The target is a DUF6894 domain-containing protein from Methylobacterium.

Target sequence: MARYFFDMSNGETVTDDDGIEFTDAHRASKEALQSLPDMAKDLHPSSEPETVTITVRDESGTALYRATLTIEGTWLQDQQ

Starting nanobody binder, numbered sequentially along the chain: EVQLVESGGGLVQAGGSLRLSCVASGISSSGPYMAWYRQPPGNERDWVATIISSYTEYADSVKGRFTVSRDNAKNTLYLQMNSLEPEDTATYYCWDSFKKIWGQGTLVTVSS

The predicted pose of the binder on its target:
Amino acid sequence: MARYFFDMSNGETVTDDDGIEFTDAHRASKEALQSLPDMAKDLHPSSEPETVTITVRDESGTALYRATLTIEGTWLQDQQ
Amino acid sequence: EVQLVESGGGLVQAGGSLRLSCVASGISSSGPYMAWYRQPPGNERDWVATIISSYTEYADSVKGRFTVSRDNAKNTLYLQMNSLEPEDTATYYCWDSFKKIWGQGTLVTVSS
Repeated sequence: MARYFFDMSNGETVTDDDGIEFTDAHRASKEALQSLPDMAKDLHPSSEPETVTITVRDESGTALYRATLTIEGTWLQDQQ
Repeated sequence: EVQLVESGGGLVQAGGSLRLSCVASGISSSGPYMAWYRQPPGNERDWVATIISSYTEYADSVKGRFTVSRDNAKNTLYLQMNSLEPEDTATYYCWDSFKKIWGQGTLVTVSS
């Protein structure tokens, strides 16, 4: 078991100071990747493109894994 | 504005159960993980449970008795507490990893 930290960026960067224990980095990174879709709900067709990034760090502060989700919608007809 | 609102606390006898809820209001940008903490009277906040995606982790003192879960459609975090003991008496707080905010807390009192 080791502790891993999940920094998030959504235009602003938020550093994780608490972390979560996992058996290894692969498991921590899998959960970070799988959390991204839930963080992007409540979008509307008029929303600006949204990019969310999670960076997984180990206890030494070394970045090990980065997952990024970008969601973009485009109107194909004029809007009034 | 974003708020976390805990509820479900109360007085319960040892061996009993309670289900706590934490509802996030405002825009939906909860962090990658959320957690429950508790603050016993006169003590510091202690970590209780964490959930990220479908992965859960518990403090040793609550393993097997408490279950954390999340309903993303309702932006609600739950803590099912079974087999409660007097040592579980505390104010329980939910916490969001991105907004780094706490709820107002909900008091759980376990009588012997």

All structures and outcomes here come from computer predictions, not measurements.

What happens when the starting binder takes P32V+K100R, in CDR1 and CDR3?

Result: The design is predicted to bind far worse. In the starting design, P32 rests on the target's hydrophobic M8, M39 and I54, while K100 touches target V14, hydrogen-bonds to the T15 backbone and forms a salt bridge with D17. The variant has no reliable pose, so neither swap can be singled out. The starting sequence remains the working design.

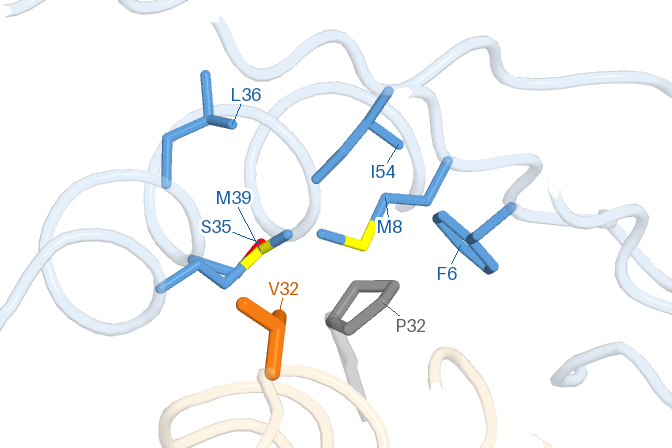
P32V laid onto the earlier pose near target M8, M39 and I54, with the old side chain gray, the new one orange and target residues blue. Dashes in these pictures mark polar contacts in a single prediction; the text counts only contacts that most of the models share.

How does the binder fare with S29F in CDR1?

Result: It ranks better. Serine makes no steady contact, whereas phenylalanine reaches target M39, A40, L43, E50, V52 and I71. The ring probably helps by covering this largely hydrophobic patch. Next door, binder I27 meets target K41, and the S28 backbone hydrogen-bonds to the backbones of K41 and D42. Hydrogen bonds from binder Y33 to target G19 and from binder N75 to target K41 are lost. S29F enters the working design.

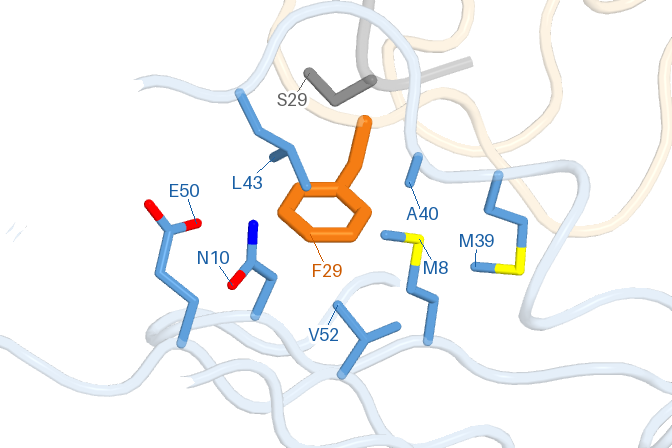
S29F with target M39, A40, L43, E50 and V52.

What does K100R do by itself?

Result: The swap is predicted to be highly damaging. Arginine keeps lysine's positive charge and its contacts with target V14, T15 and D17, so the local chemistry does not explain the drop. Over in CDR1, binder F29 gains target M8, but the newly made I27 and S28 contacts disappear. Even a conservative swap can come with changes in another loop. K100 stays.

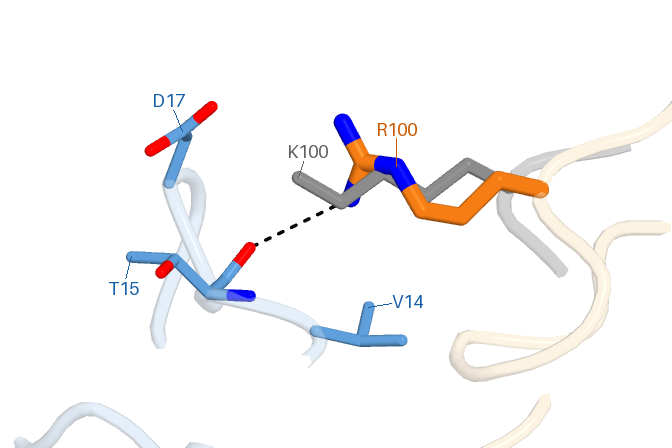
K100R with target V14, T15 and D17.

What about Y55I+F98L, in CDR2 and CDR3?

Result: By the model, this design is far less likely to bind. Binder Y55 lies against target I20, F22, R27 and E31 and hydrogen-bonds to the E21 backbone, while binder F98 covers target M8 and V14. Smaller aliphatic side chains may be poor substitutes for these flat rings, but no dependable pose emerges to show which loss matters. Neither swap is kept.

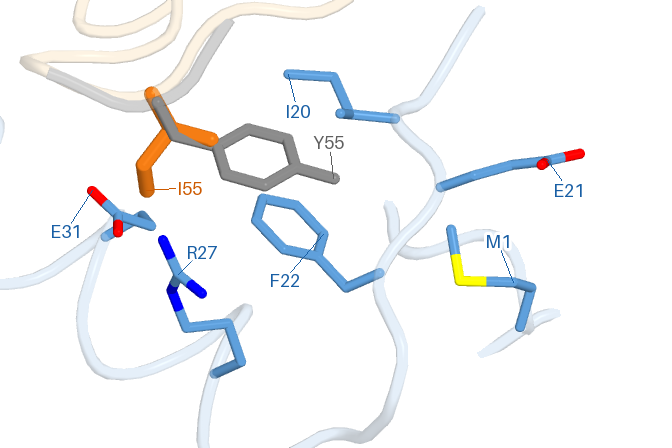
Y55I laid onto the earlier pose near target I20, E21, F22, R27 and E31.

And if the binder takes Y55F alone?

Result: The design ranks worse. Phenylalanine, which is tyrosine without the hydroxyl, still meets target I20, F22 and E31 but loses R27 and the hydrogen bond to E21. CDR1 also gives up contacts with target K41, D42 and L43, so the cost cannot be assigned to the missing hydroxyl bond alone. Y55 stays.

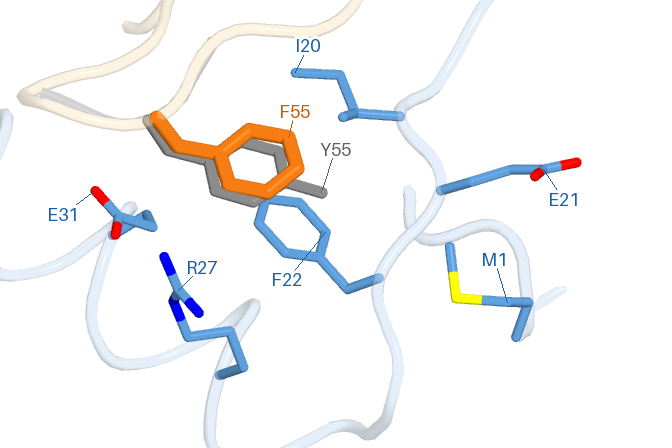
Y55F with target I20, E21, F22, R27 and E31.

How does S53W, in CDR2, compare with the working design?

Result: It is predicted to be strongly deleterious. The binder's small serine sits against Q34 and S35 on a target helix, and with tryptophan the model cannot place the binder with confidence. A plausible reading is that there is too little room here for so large a side chain. S53 is retained.

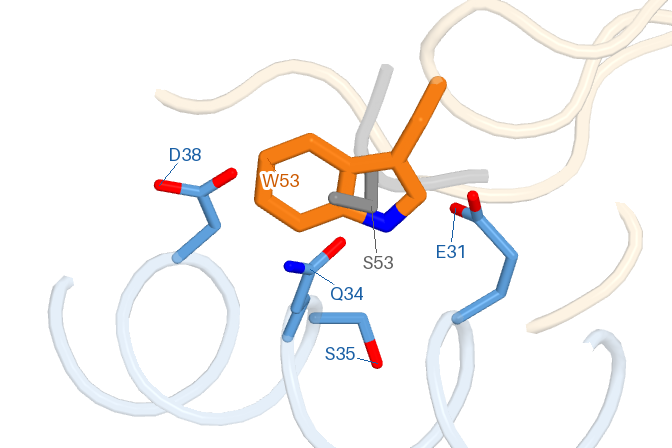
S53W with target E31, Q34, S35 and D38.

What follows from F29N in CDR1?

Result: Predicted binding is far worse. Asparagine only grazes target M39 and A40, giving up the broad patch that phenylalanine covers. The binder's I27 and S28 contacts go too, although its framework residue N72 gains a backbone hydrogen bond to target K41. Like the original serine, a small polar residue seems to make poor use of this hydrophobic surface. F29 stays.

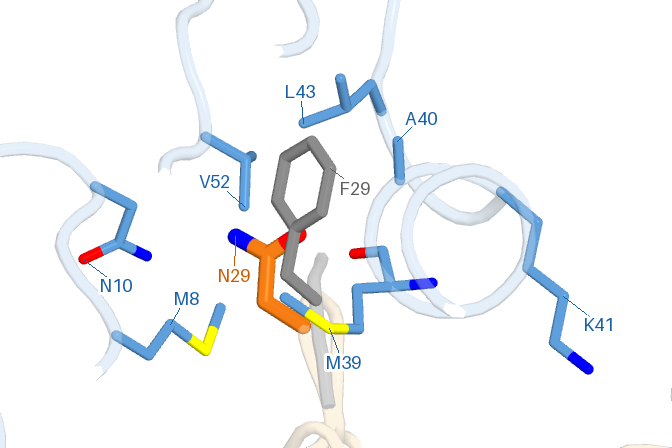
F29N with target M39, A40, L43 and V52.

Where does S53Q+W95Y, in CDR2 and CDR3, leave the binder?

Result: It ranks far worse. Glutamine keeps serine's contacts with target Q34 and S35, while tyrosine loses the faint touch that binder W95 makes on target D18. The binder's I27 and S28 again let go of target K41 and D42. The small changes at the swapped sites do not account for so large a drop, and either swap could be responsible. Both are left behind.

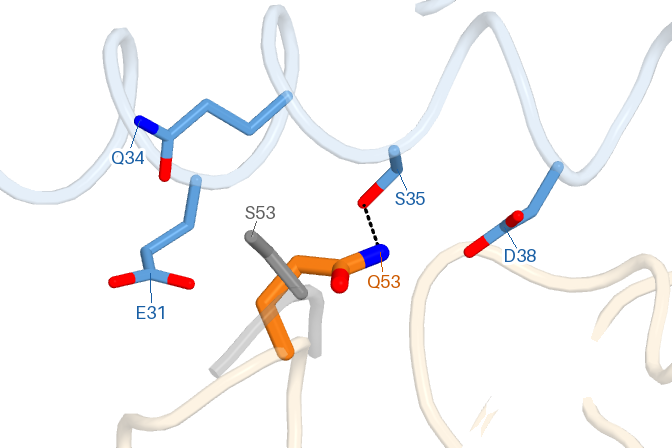
S53Q with target E31, Q34, S35 and D38.

What is the effect of G31F+S97N, in CDR1 and CDR3?

Result: The pair is predicted to be advantageous. Binder G31 brushes target M8 and M39, yet F31 has no steady contact. Binder N97 lightly touches target V14, D16 and D18, where serine grazes only V14.

The clearer changes are nearby. Binder S30 gains hydrogen bonds to target D38 and D42, and binder P32 reaches target S35. The I27 and S28 contacts vanish here too, so they are evidently dispensable. Replacing a flexible glycine may reseat CDR1 along the helix, but neither swap is tested alone, and both join S29F in the working design.

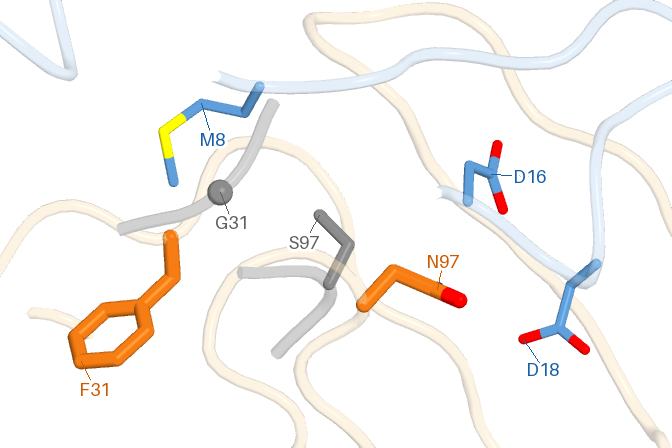
S97N and G31F with target M8, D16 and D18.

How does the binder respond to I52Q in CDR2?

Result: It is much less likely to bind, by the model. Isoleucine nestles against target F6, I20 and E31, and the glutamine variant has no trustworthy pose. A polar amide beside F6 and I20 would probably shed water without finding hydrogen-bond partners in return. I52 stays.

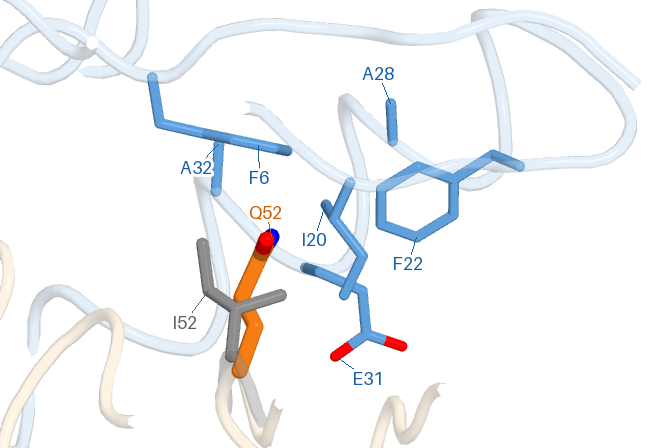
I52Q laid onto the earlier pose near target F6, I20 and E31.

What comes of Y55R+F98M?

Result: This design ranks far worse. In the working design, binder Y55 spans target I20, E21, F22, R27 and E31, and binder F98 now sits on target F6, M8, M39 and I54. The variant cannot be placed reliably. Both swaps trade a rigid ring for a flexible chain, and arginine might also be repelled by target R27, but their effects cannot be separated. Both rings are retained.

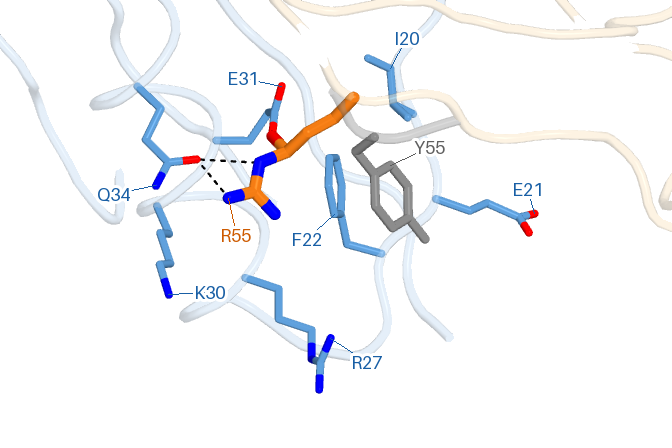
Y55R with target I20, E21, F22, R27 and E31.

What does Y33S in CDR1 do?

Result: The swap is predicted to be very damaging. In the working design, tyrosine lies on target F6 and D16 and hydrogen-bonds to D16 and the G19 backbone. Serine also has a hydroxyl but makes no steady contact, presumably because it is too short. Binder S30, S53 and Y55 lose contacts as well, and gains at S28, F31 and N72 do not compensate. Y33 stays.

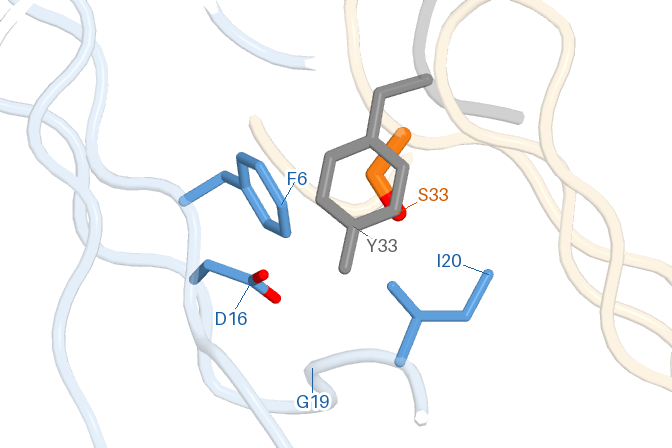
Y33S with target F6, D16, G19 and I20.

How do two swaps within CDR2, S53D+Y55P, turn out?

Result: Together they are predicted to bind far worse. Binder S53 now hydrogen-bonds to target E31 as well as touching Q34 and S35, and Y55 bridges the target's strand and helix. No convincing pose emerges for the variant. Aspartate could repel E31, while proline removes the aromatic ring and constrains the backbone; either could be the cause. The working design is unchanged.

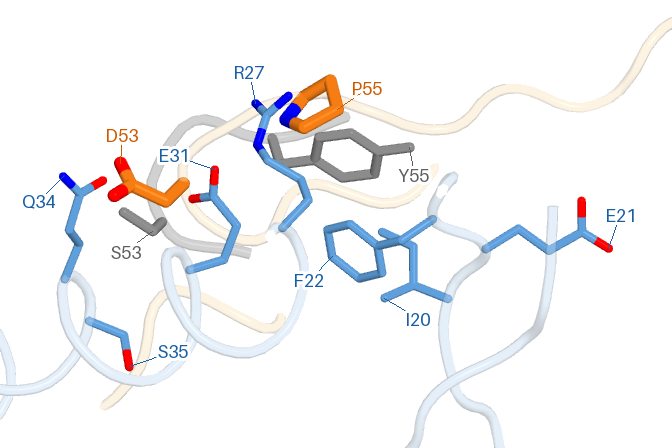
Y55P and S53D laid onto the earlier pose near target I20, F22, R27, E31, Q34 and S35.

What happens with P32L+Y55D, in CDR1 and CDR2?

Result: The design ranks far worse. At binder position 32, leucine keeps target M39 and trades S35 for D38. At 55, aspartate still touches target F22 and E31 and forms a salt bridge with R27, but it loses I20 and E21 and brings its negative charge close to E31. The salt bridge does not rescue the pair, though the cost cannot be divided between the swaps. Neither is carried forward.

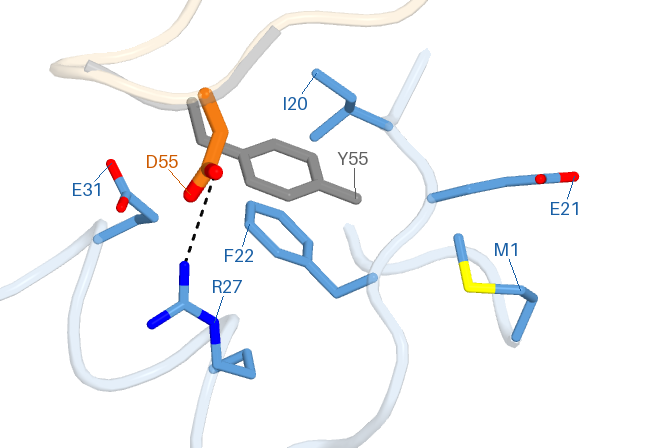
Y55D with target I20, E21, F22, R27 and E31.

And what of Y55N alone?

Result: It is predicted to be deleterious. Asparagine retains only target F22 and E31, losing I20, R27 and E21 with its hydrogen bond. Binder I52 picks up target F22, while binder S53 loses target Q34. With no charge introduced, the result suggests that the ring's broad coverage matters. Y55 stays.

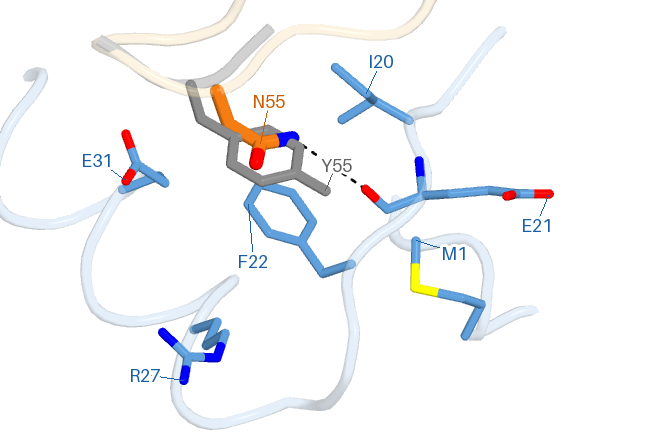
Y55N with target I20, E21, F22, R27 and E31.

How does Y55F fare now that the working design carries G31F+S97N?

Result: It is predicted to be tolerated, ranking about the same. Phenylalanine loses target E21 and its hydrogen bond, and binder S30 loses its bond to target D38. This time, however, the ring holds target R27 along with I20, F22 and E31. The ring appears to matter more than the hydroxyl, whose value depends on the rest of the binder. With no gain, Y55 stays.

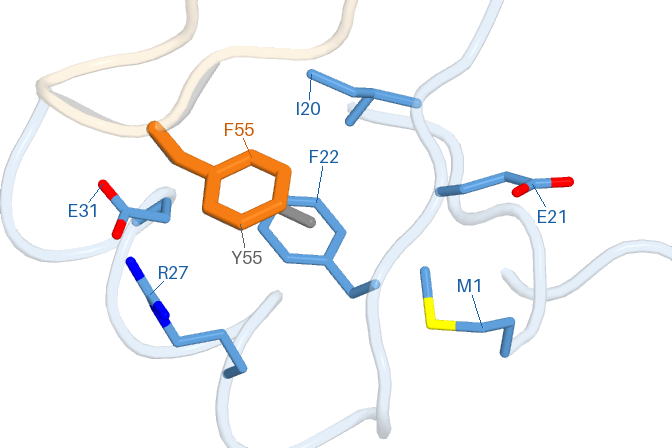
Y55F with target I20, E21, F22, R27 and E31.

What does the same kind of swap do in CDR1, as Y33F?

Result: The design is predicted to bind worse. The ring still rests on target F6 and D16, but the hydrogen bonds to D16 and G19 are gone. Elsewhere, binder S54 and N97 gain hydrogen bonds, while binder S53 and W95 lose contacts. Taken with the larger drop for serine, this suggests that both the ring and its hydroxyl contribute. Y33 stays.

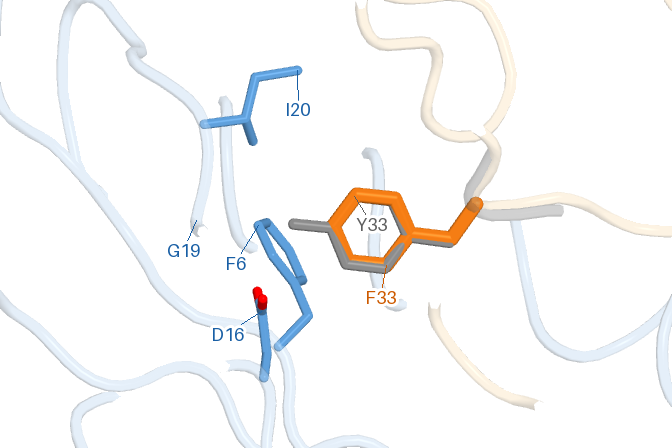
Y33F with target F6, D16, G19 and I20.

The best design overall carries S29F+G31F+S97N. It ranks far better than the start, and its predicted interface is moderately confident.

Final sequence: EVQLVESGGGLVQAGGSLRLSCVASGISFSFPYMAWYRQPPGNERDWVATIISSYTEYADSVKGRFTVSRDNAKNTLYLQMNSLEPEDTATYYCWDNFKKIWGQGTLVTVSS

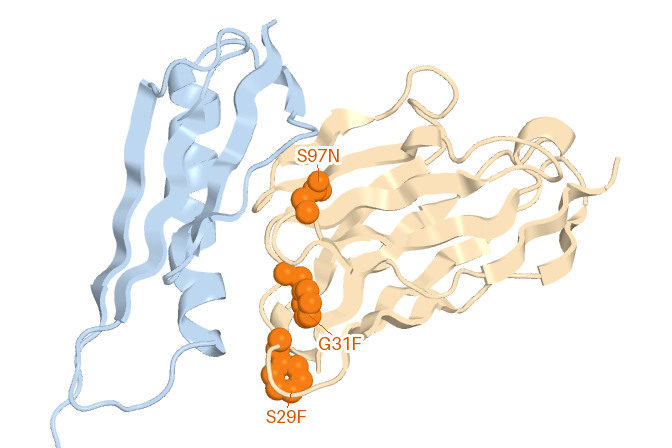
The whole final complex, with the target pale blue, the binder pale orange and side chains that differ from the start as orange spheres.

For this target, the predictions favor hydrophobic side chains on its nonpolar surface, with hydrogen bonds around the edges. The binder does best with tyrosine at 33, reaching target F6, D16 and G19, isoleucine at 52 against target F6 and I20, and an aromatic ring at 55 across target I20, F22, R27 and E31. Small S53 suits the target helix near E31, and K100 is preferred to arginine beside target V14 and T15. Binder P32 and F98, both near target M39, are worth keeping, though they are only swapped in pairs.

In CDR1, the predictions favor F29, along with F31 paired with N97 in CDR3. In the final pose, however, F29 keeps only a backbone hydrogen bond to target D42, and binder S30 holds target D38, M39 and D42, so the benefit may lie partly in how the loop sits. The swaps to avoid are those that put small polar residues at binder positions 29, 33 or 55, a polar amide at 52, bulk at 53 or arginine at 100.